The starting design was a nanobody (VHH) directed at the beta subunit of a C-deglycosylation enzyme from Microbacteriaceae. All complexes described here were modeled, and every binding outcome is a prediction drawn from them, not a measurement.

Target sequence, possibly a single domain of the protein: MFDRYIIVEDTLRNVEGDDAVTGYAVDTRIGYYRGLGLSMVDFDLEVDGQPIPKDRITFRVHDTDYPATSLGDVYDDRWGFGEAATLIVDQPGGLASGEHEVHYHQRLRISYLPVPSQNDDTKVMSVAG

Starting nanobody: QVQLVESGGGLVQAGGSLRLSCAASGIIYSIFEMGWYRQAPGKERELVAGIFIIPGGTYYADSVKGRFTISRDNAKNTVYLQMNSLKPEDTAVYYCAAQILEDFNQDYWGQGTQVTVSS

A model of the two together, with the target as the first chain:
Amino acid sequence: MFDRYIIVEDTLRNVEGDDAVTGYAVDTRIGYYRGLGLSMVDFDLEVDGQPIPKDRITFRVHDTDYPATSLGDVYDDRWGFGEAATLIVDQPGGLASGEHEVHYHQRLRISYLPVPSQNDDTKVMSVAG
Amino acid sequence: QVQLVESGGGLVQAGGSLRLSCAASGIIYSIFEMGWYRQAPGKERELVAGIFIIPGGTYYADSVKGRFTISRDNAKNTVYLQMNSLKPEDTAVYYCAAQILEDFNQDYWGQGTQVTVSS
């Protein structure tokens, strides 16, 4: 019951490194009211209909960065309910200014459920110039 | 199959209170979560509050914490949303939803009940 909740609205933005736009970011929420250990979290991200490879995504929560490909190995950190986590996509030049469609599919391994809990969210958000 | 019927919507002045009800019927013994969503005109449907029957506990969207309280009547398979300190921003159609263990990735929805908060 957390569909349409897991993307934080109006958070799509380009990110800069030294002297250049190095990619873009969007904020997300966990779709489970108790939060969960990071090792139990998995997801897929699409922007403008294009799947984003996990090796281009950094998962940032409470000022800690994790490669999205290694979340399954993080046993000593959690993602709390209502706490934003940022997906940072490595894409030199970022996104063009204007509207983009973000599709986020979240899979959570919740101990009393026989298969992963799944939530989907799709939002159209703008990137400023 | 689960059927959900909302009631208790209406018109109220800002600062007032309303209590919404959601009665579940049909094959209800496997419901493990019930909750409330709302949709204002021109906006997407948003989470308001929910209650897990299994394993237990409640949750709230930040915009309603401290003002809204979700509760359940175990005998009636009915969930309530007590809405206090209402604001014009709370104006929306309020929908009840439920999940069942047999298909916990699919939600069941009610028809909605209108809540209008006048300034």

Residues are numbered sequentially along each chain, not by an antibody convention.

The nanobody sat mainly against loops. Its E33, Y37, A97, Q99 and D107 surrounded the target's N-terminal M1, with D107 close to the target's like-charged D3. In CDR2, F52 and Y59 lay against an aromatic patch that included target F2 and Y33. In CDR3, F104 covered the target stretch from L113 to P116.

## Variant 1: F104T/D107I

F104T/D107I, both in CDR3, was strongly favored by the calculation over the starting design. The smaller T104 still touched target L113 and V115 but gave up P114 and P116. I107 kept the contact with target M1 while removing a negative charge beside target D3, and binder F32 came to rest on target L113. Relief of repulsion may have helped, although neither change was tested alone. This variant became the incumbent, the best design so far and the base for further changes.

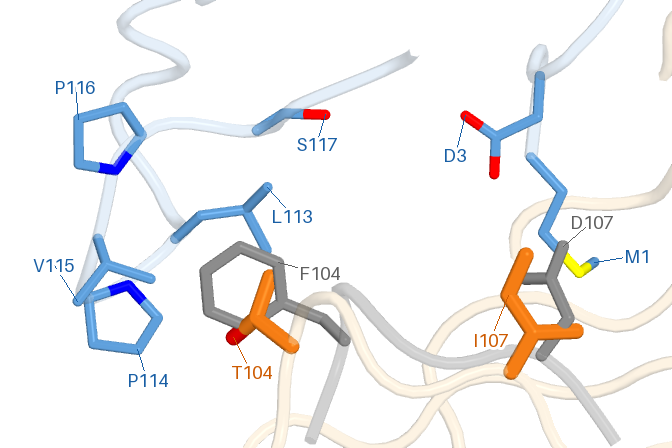
F104T/D107I near target M1, D3 and L113 to S117, with old side chains gray, new ones orange and target residues blue. In every panel, a dashed line is a polar contact in that particular model; the text counts only contacts that most of the models share.

## Variant 2: Q99K

Q99K in CDR3 had a positive predicted effect. The glutamine had only rested against target M1. Lysine kept that contact, formed a salt bridge with target D3, and hydrogen-bonded to target N119 and the backbone of Q118. Binder T104 also gained hydrogen bonds to target Q118 and the P116 backbone. Lysine probably suited the site because its hydrocarbon stem could lie along methionine while its charged tip reached polar partners. The variant became the incumbent.

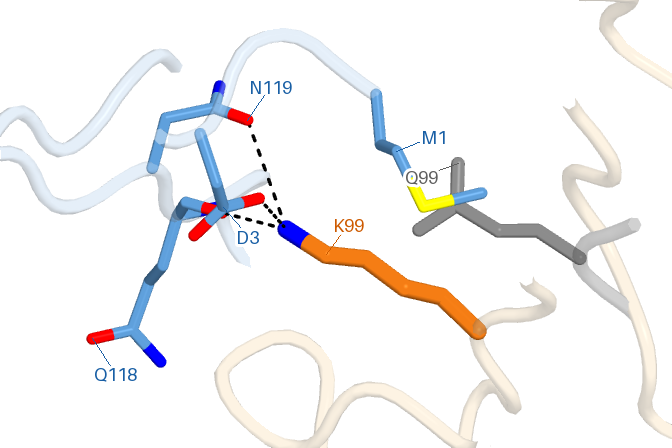
Q99K with target M1, D3, Q118 and N119.

## Variant 3: F32Y

F32Y in the binder's CDR1 was computed to be about neutral. Either ring lay against target L113, and the added hydroxyl found no hydrogen-bond partner on the target, so it apparently had little to offer. The incumbent kept F32.

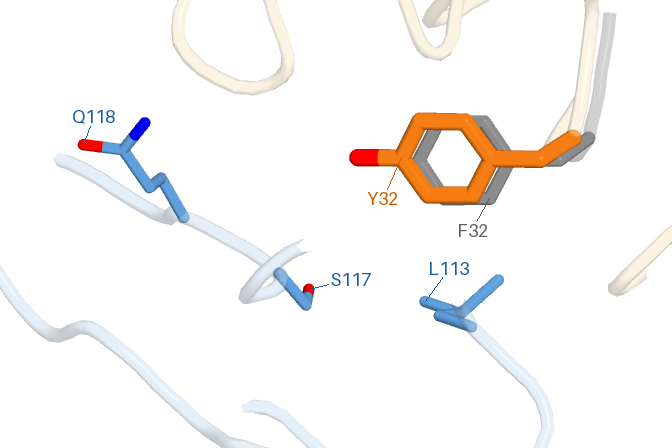
Binder F32Y with target L113, S117 and Q118.

## Variant 4: T58W/K99L

T58W/K99L was disfavored by the calculation. At CDR2 position 58, tryptophan only grazed target Y33, as threonine had. L99 still met target M1 but could not reproduce lysine's salt bridge or hydrogen bonds, and binder T104 lost its hydrogen bonds too. Given variant 2, the missing lysine was the likelier cause. Neither change was kept.

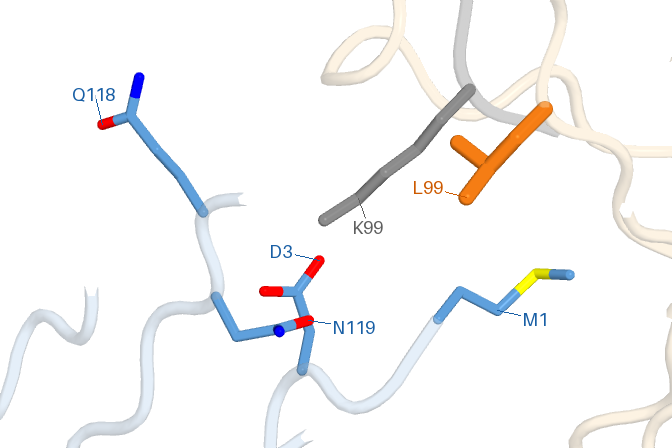
K99L with target M1, D3, Q118 and N119.

## Variant 5: F52R/T58P

The predicted effect of F52R/T58P, both in CDR2, was negative. F52 had nestled against target Y32, Y33 and Y112, whereas arginine reached only Y32. P58 lost even threonine's faint contact with target Y33. Poorer coverage of the tyrosines could explain the result, as could proline's restriction of the backbone. The incumbent stood.

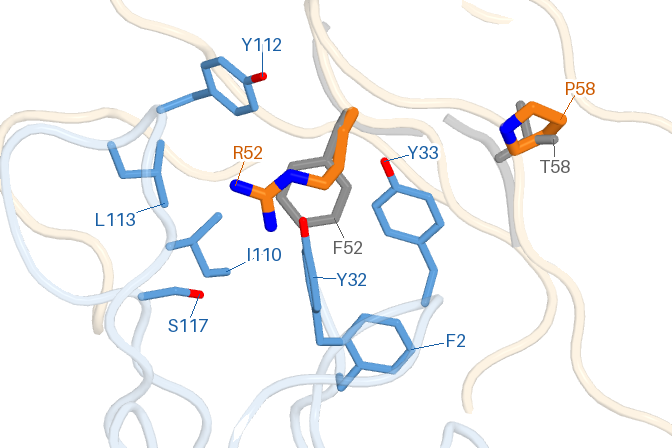
F52R/T58P with target residues including Y32, Y33 and Y112.

## Variant 6: N105S

N105S in CDR3 left the prediction essentially unchanged. Serine leaned on target Q118 as asparagine had, suggesting that either small polar side chain was adequate there. N105 was retained.

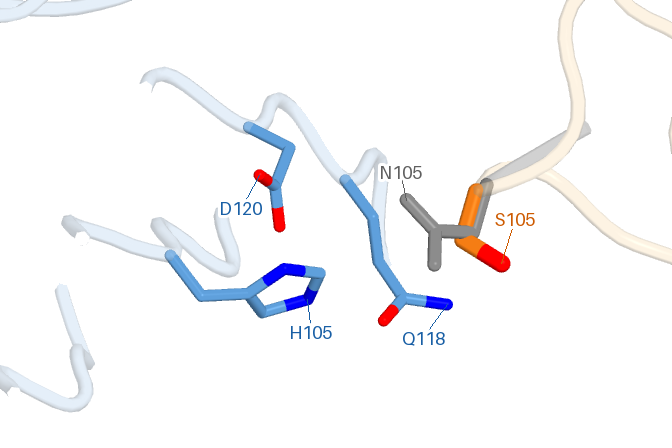
N105S with target H105, Q118 and D120.

## Variant 7: G57Y/Y59L

G57Y/Y59L in CDR2 was computed to be highly unfavorable. Y57 made fuller contact with target Y33 than glycine had. However, Y59 had touched target M1, F2 and Y33 and hydrogen-bonded to the M1 backbone, while leucine retained only F2. Binder A97 also lost touch with target M1. The cost may have come from thinner packing at 59 or from giving up glycine's backbone freedom at 57. Both changes were discarded.

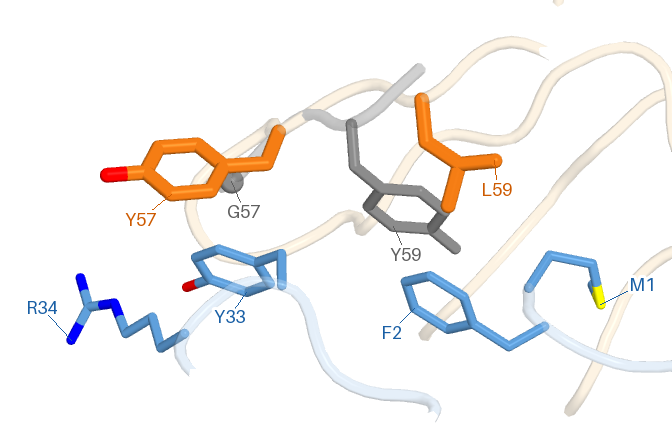
G57Y/Y59L with target M1, F2, Y33 and R34.

## Variant 8: F52Y/G57S

The calculation disfavored F52Y/G57S, another CDR2 pair. Y52 stayed against target Y32 and Y33 but lost Y112. S57 moved into closer contact with target Y33 than glycine and hydrogen-bonded to it. That new bond was evidently not enough, and the contacts did not reveal which change was costly. The incumbent remained.

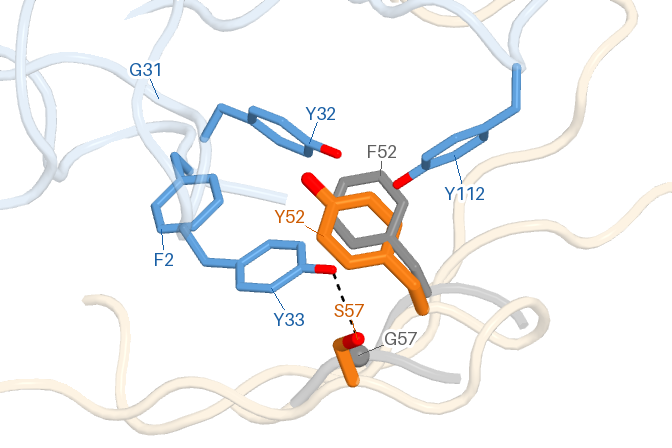
F52Y/G57S with target residues including Y32, Y33 and Y112.

## Variant 9: T104L

T104L in CDR3 had a large negative predicted effect. Threonine had hydrogen-bonded to target Q118 and the P116 backbone. Leucine, which has no hydroxyl, lay against target L113 and V115 instead. Because this change came alone, it was good evidence that a small polar side chain served this position better than a larger hydrophobic one. T104 stayed.

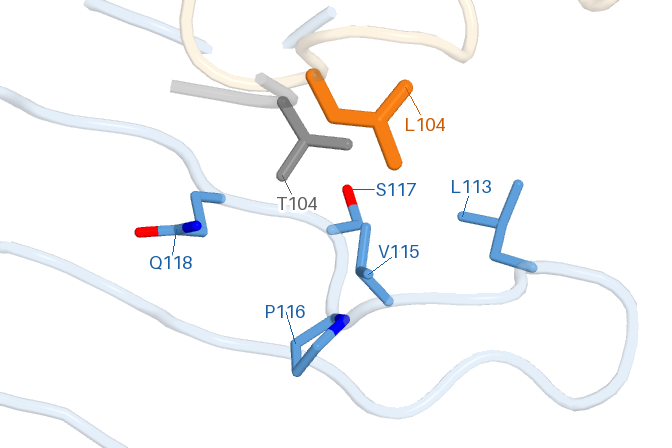
T104L with target L113 and V115 to Q118.

## Variant 10: F52W/T104P

F52W/T104P was strongly disfavored by the calculation. In CDR2, W52 kept phenylalanine's contacts with target Y32 and Y33 but not Y112. In CDR3, P104 traded threonine's hydrogen bonds for nonpolar contact with target L113, P114 and V115. Binder K99 also lost its links to target D3 and the Q118 backbone. Disruption of this polar network probably outweighed a new salt bridge between binder E44 and target R4. The incumbent was unchanged.

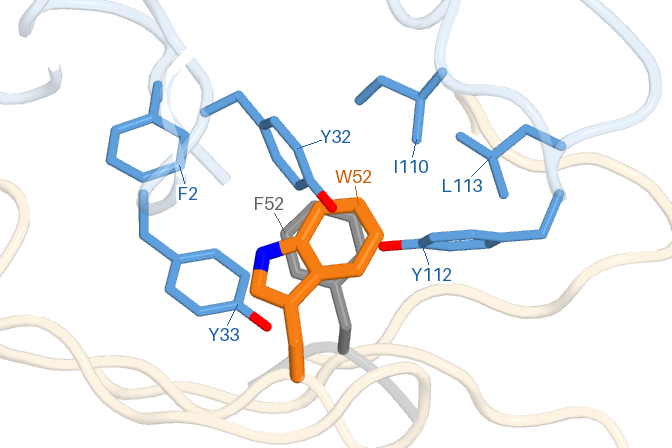
F52W with target residues including Y32, Y33 and Y112.

## Variant 11: Y59W/T104S

Y59W/T104S was computed to be very unfavorable. In CDR2, W59 still touched target F2 and Y33 and added F81, but lost tyrosine's packing and hydrogen bond with M1. In CDR3, serine preserved threonine's hydrogen bonds to target P116 and Q118. Suspicion therefore fell on the bulky tryptophan, although the loss of threonine's methyl group could also have mattered. Neither change went forward.

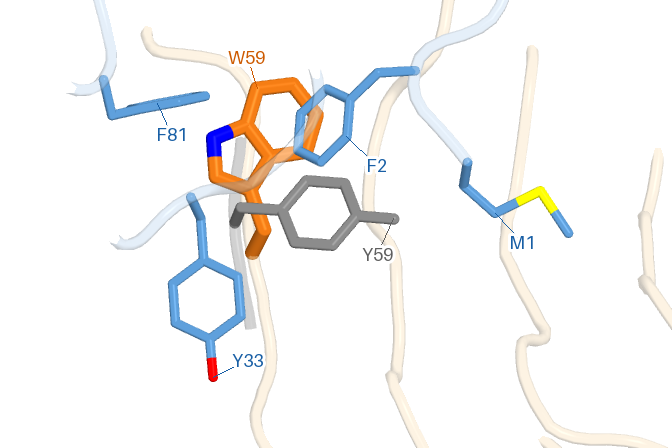
Y59W with target M1, F2, Y33 and F81.

## Variant 12: F52W/L101I

F52W/L101I made little predicted difference. Here W52 touched target Y32, Y33, I110 and L113, though not phenylalanine's partner Y112. In CDR3, I101 added target L113 to leucine's contact with P114. The extra hydrophobic contact brought no clear gain, so the incumbent stayed. The apparent tolerance of W52 also pointed toward proline as the main problem in variant 10.

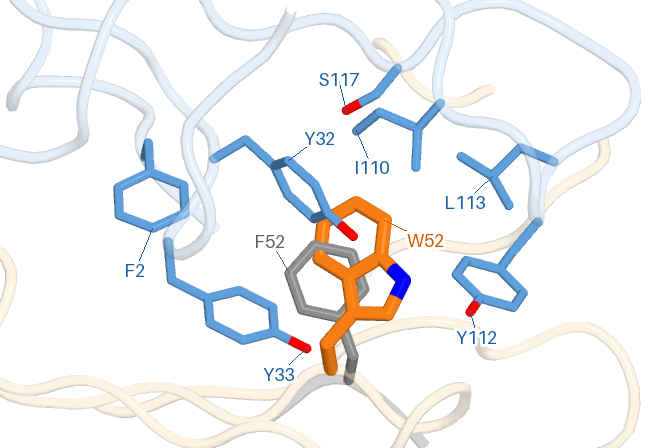
F52W with target residues including Y32, Y33, I110 and L113.

## Variant 13: G35L/L101Y

The predicted effect of G35L/L101Y was strongly negative. G35 in CDR1 had lain just within reach of target M1, and L101 in CDR3 had rested on target P114. The variant could not be placed reliably on the target, so its contacts could not be interpreted. Leucine may have crowded the space for M1, but that remained conjecture. The pair was dropped.

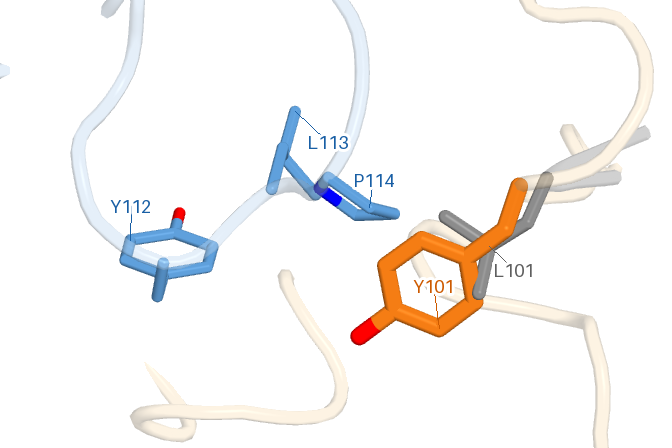
L101Y with target Y112, L113 and P114.

## Variant 14: F52D/I54Y

F52D/I54Y in CDR2 was favored by the calculation. Aspartate gave up phenylalanine's contact with target Y32 but stayed against Y33 and hydrogen-bonded to both Y33 and Y112. Y54 settled against target Y112, which isoleucine had only brushed. Tyrosines offer hydroxyl groups as well as rings, and a short carboxylate plausibly made good use of them, although the contributions of the two changes were not separated. This variant became the incumbent.

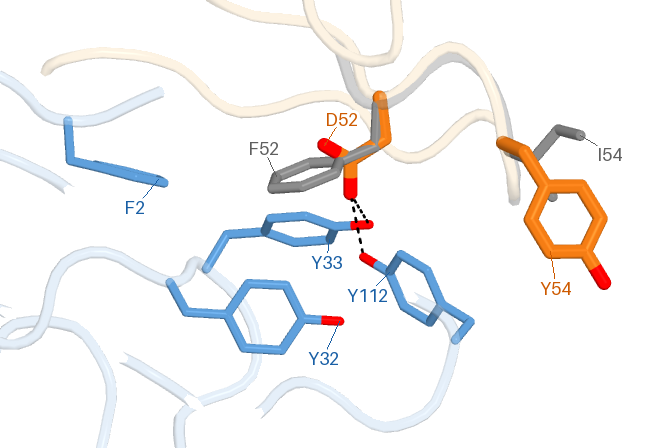
F52D/I54Y with target F2, Y32, Y33 and Y112.

## Variant 15: Y54I/Y59V

Y54I/Y59V in CDR2 was computed to be favorable. Restoring I54 loosened the contact with target Y112. V59 lacked tyrosine's hydrogen bond to the target M1 backbone, but kept F2 and Y33 and added F81. Target Y33 now hydrogen-bonded to binder E33 instead of D52, and the backbone of binder Y60 bonded to target Y5.

Leucine, tryptophan and valine at 59 had all lost the bond to M1, so that loss alone could not explain their differing outcomes. Compact valine may have let the surfaces settle together better, though each was tested with a different accompanying change. This variant became the incumbent.

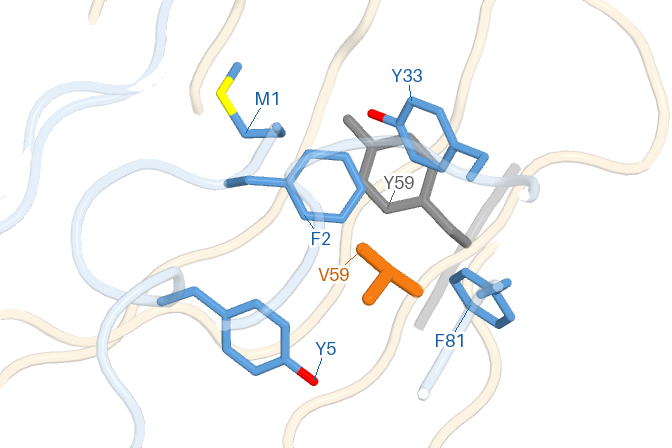
Y59V with target M1, F2, Y5, Y33 and F81.

## Variant 16: F32N/I107L

The calculation heavily disfavored F32N/I107L. In the binder's CDR1, N32 only skimmed target Y112 and L113, whereas phenylalanine had lain against L113. In CDR3, L107 kept isoleucine's contact with target D3 and added M1, while binder K99 lost M1 and binder Y60 lost its bond to target Y5. Removing the ring was a plausible cause, but the altered shape at 107 could not be excluded. The incumbent was retained.

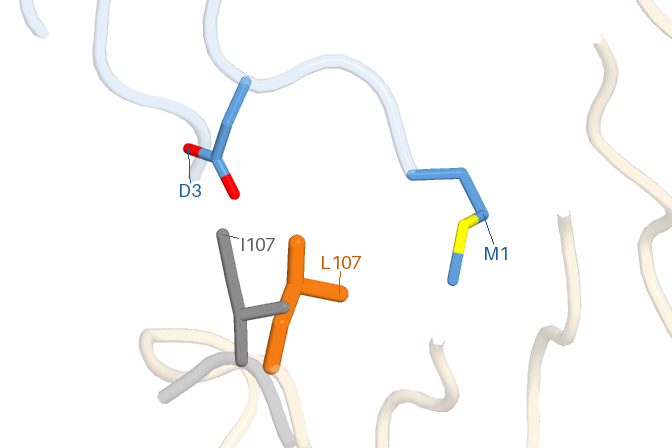
I107L with target M1 and D3.

## What the predictions favor

The best design overall was variant 15, which carried F52D/Y59V/Q99K/F104T/D107I. It was strongly favored over the start, and its interface was modeled with confidence.

Final nanobody: QVQLVESGGGLVQAGGSLRLSCAASGIIYSIFEMGWYRQAPGKERELVAGIDIIPGGTVYADSVKGRFTISRDNAKNTVYLQMNSLKPEDTAVYYCAAKILEDTNQIYWGQGTQVTVSS

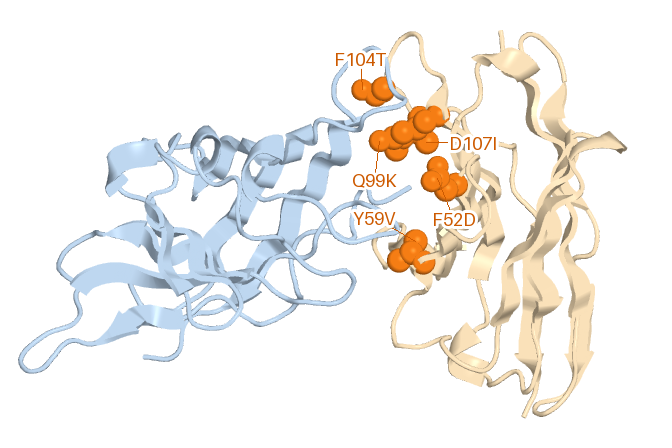
The final complex, with the target pale blue, the binder pale orange and side chains that differ from the start as orange spheres.

At the target's N terminus, the predictions favored enclosing M1 with binder E33, Y37, L47, A97 and K99. The best-supported choices were lysine at 99, bridging target D3, Q118 and N119, and threonine at 104, hydrogen-bonding to target P116 and Q118. Each was tested by a single change.

Paired changes gave more tentative support to uncharged isoleucine at binder 107 beside target D3, aspartate at 52 facing target Y33 and Y112, and valine at 59 against target F2, Y33 and F81. An aromatic ring at binder 32 appeared to suit target L113, while 105 accepted asparagine or serine.

The calculations argued for avoiding an acid beside target D3, leucine at 99, and leucine or proline at 104. Variants that replaced binder G35 or G57, or placed leucine or tryptophan at 59, also fared poorly, although none isolated the cause. Overall, this target was predicted to reward well-placed polar groups and compact packing more than added hydrophobic bulk.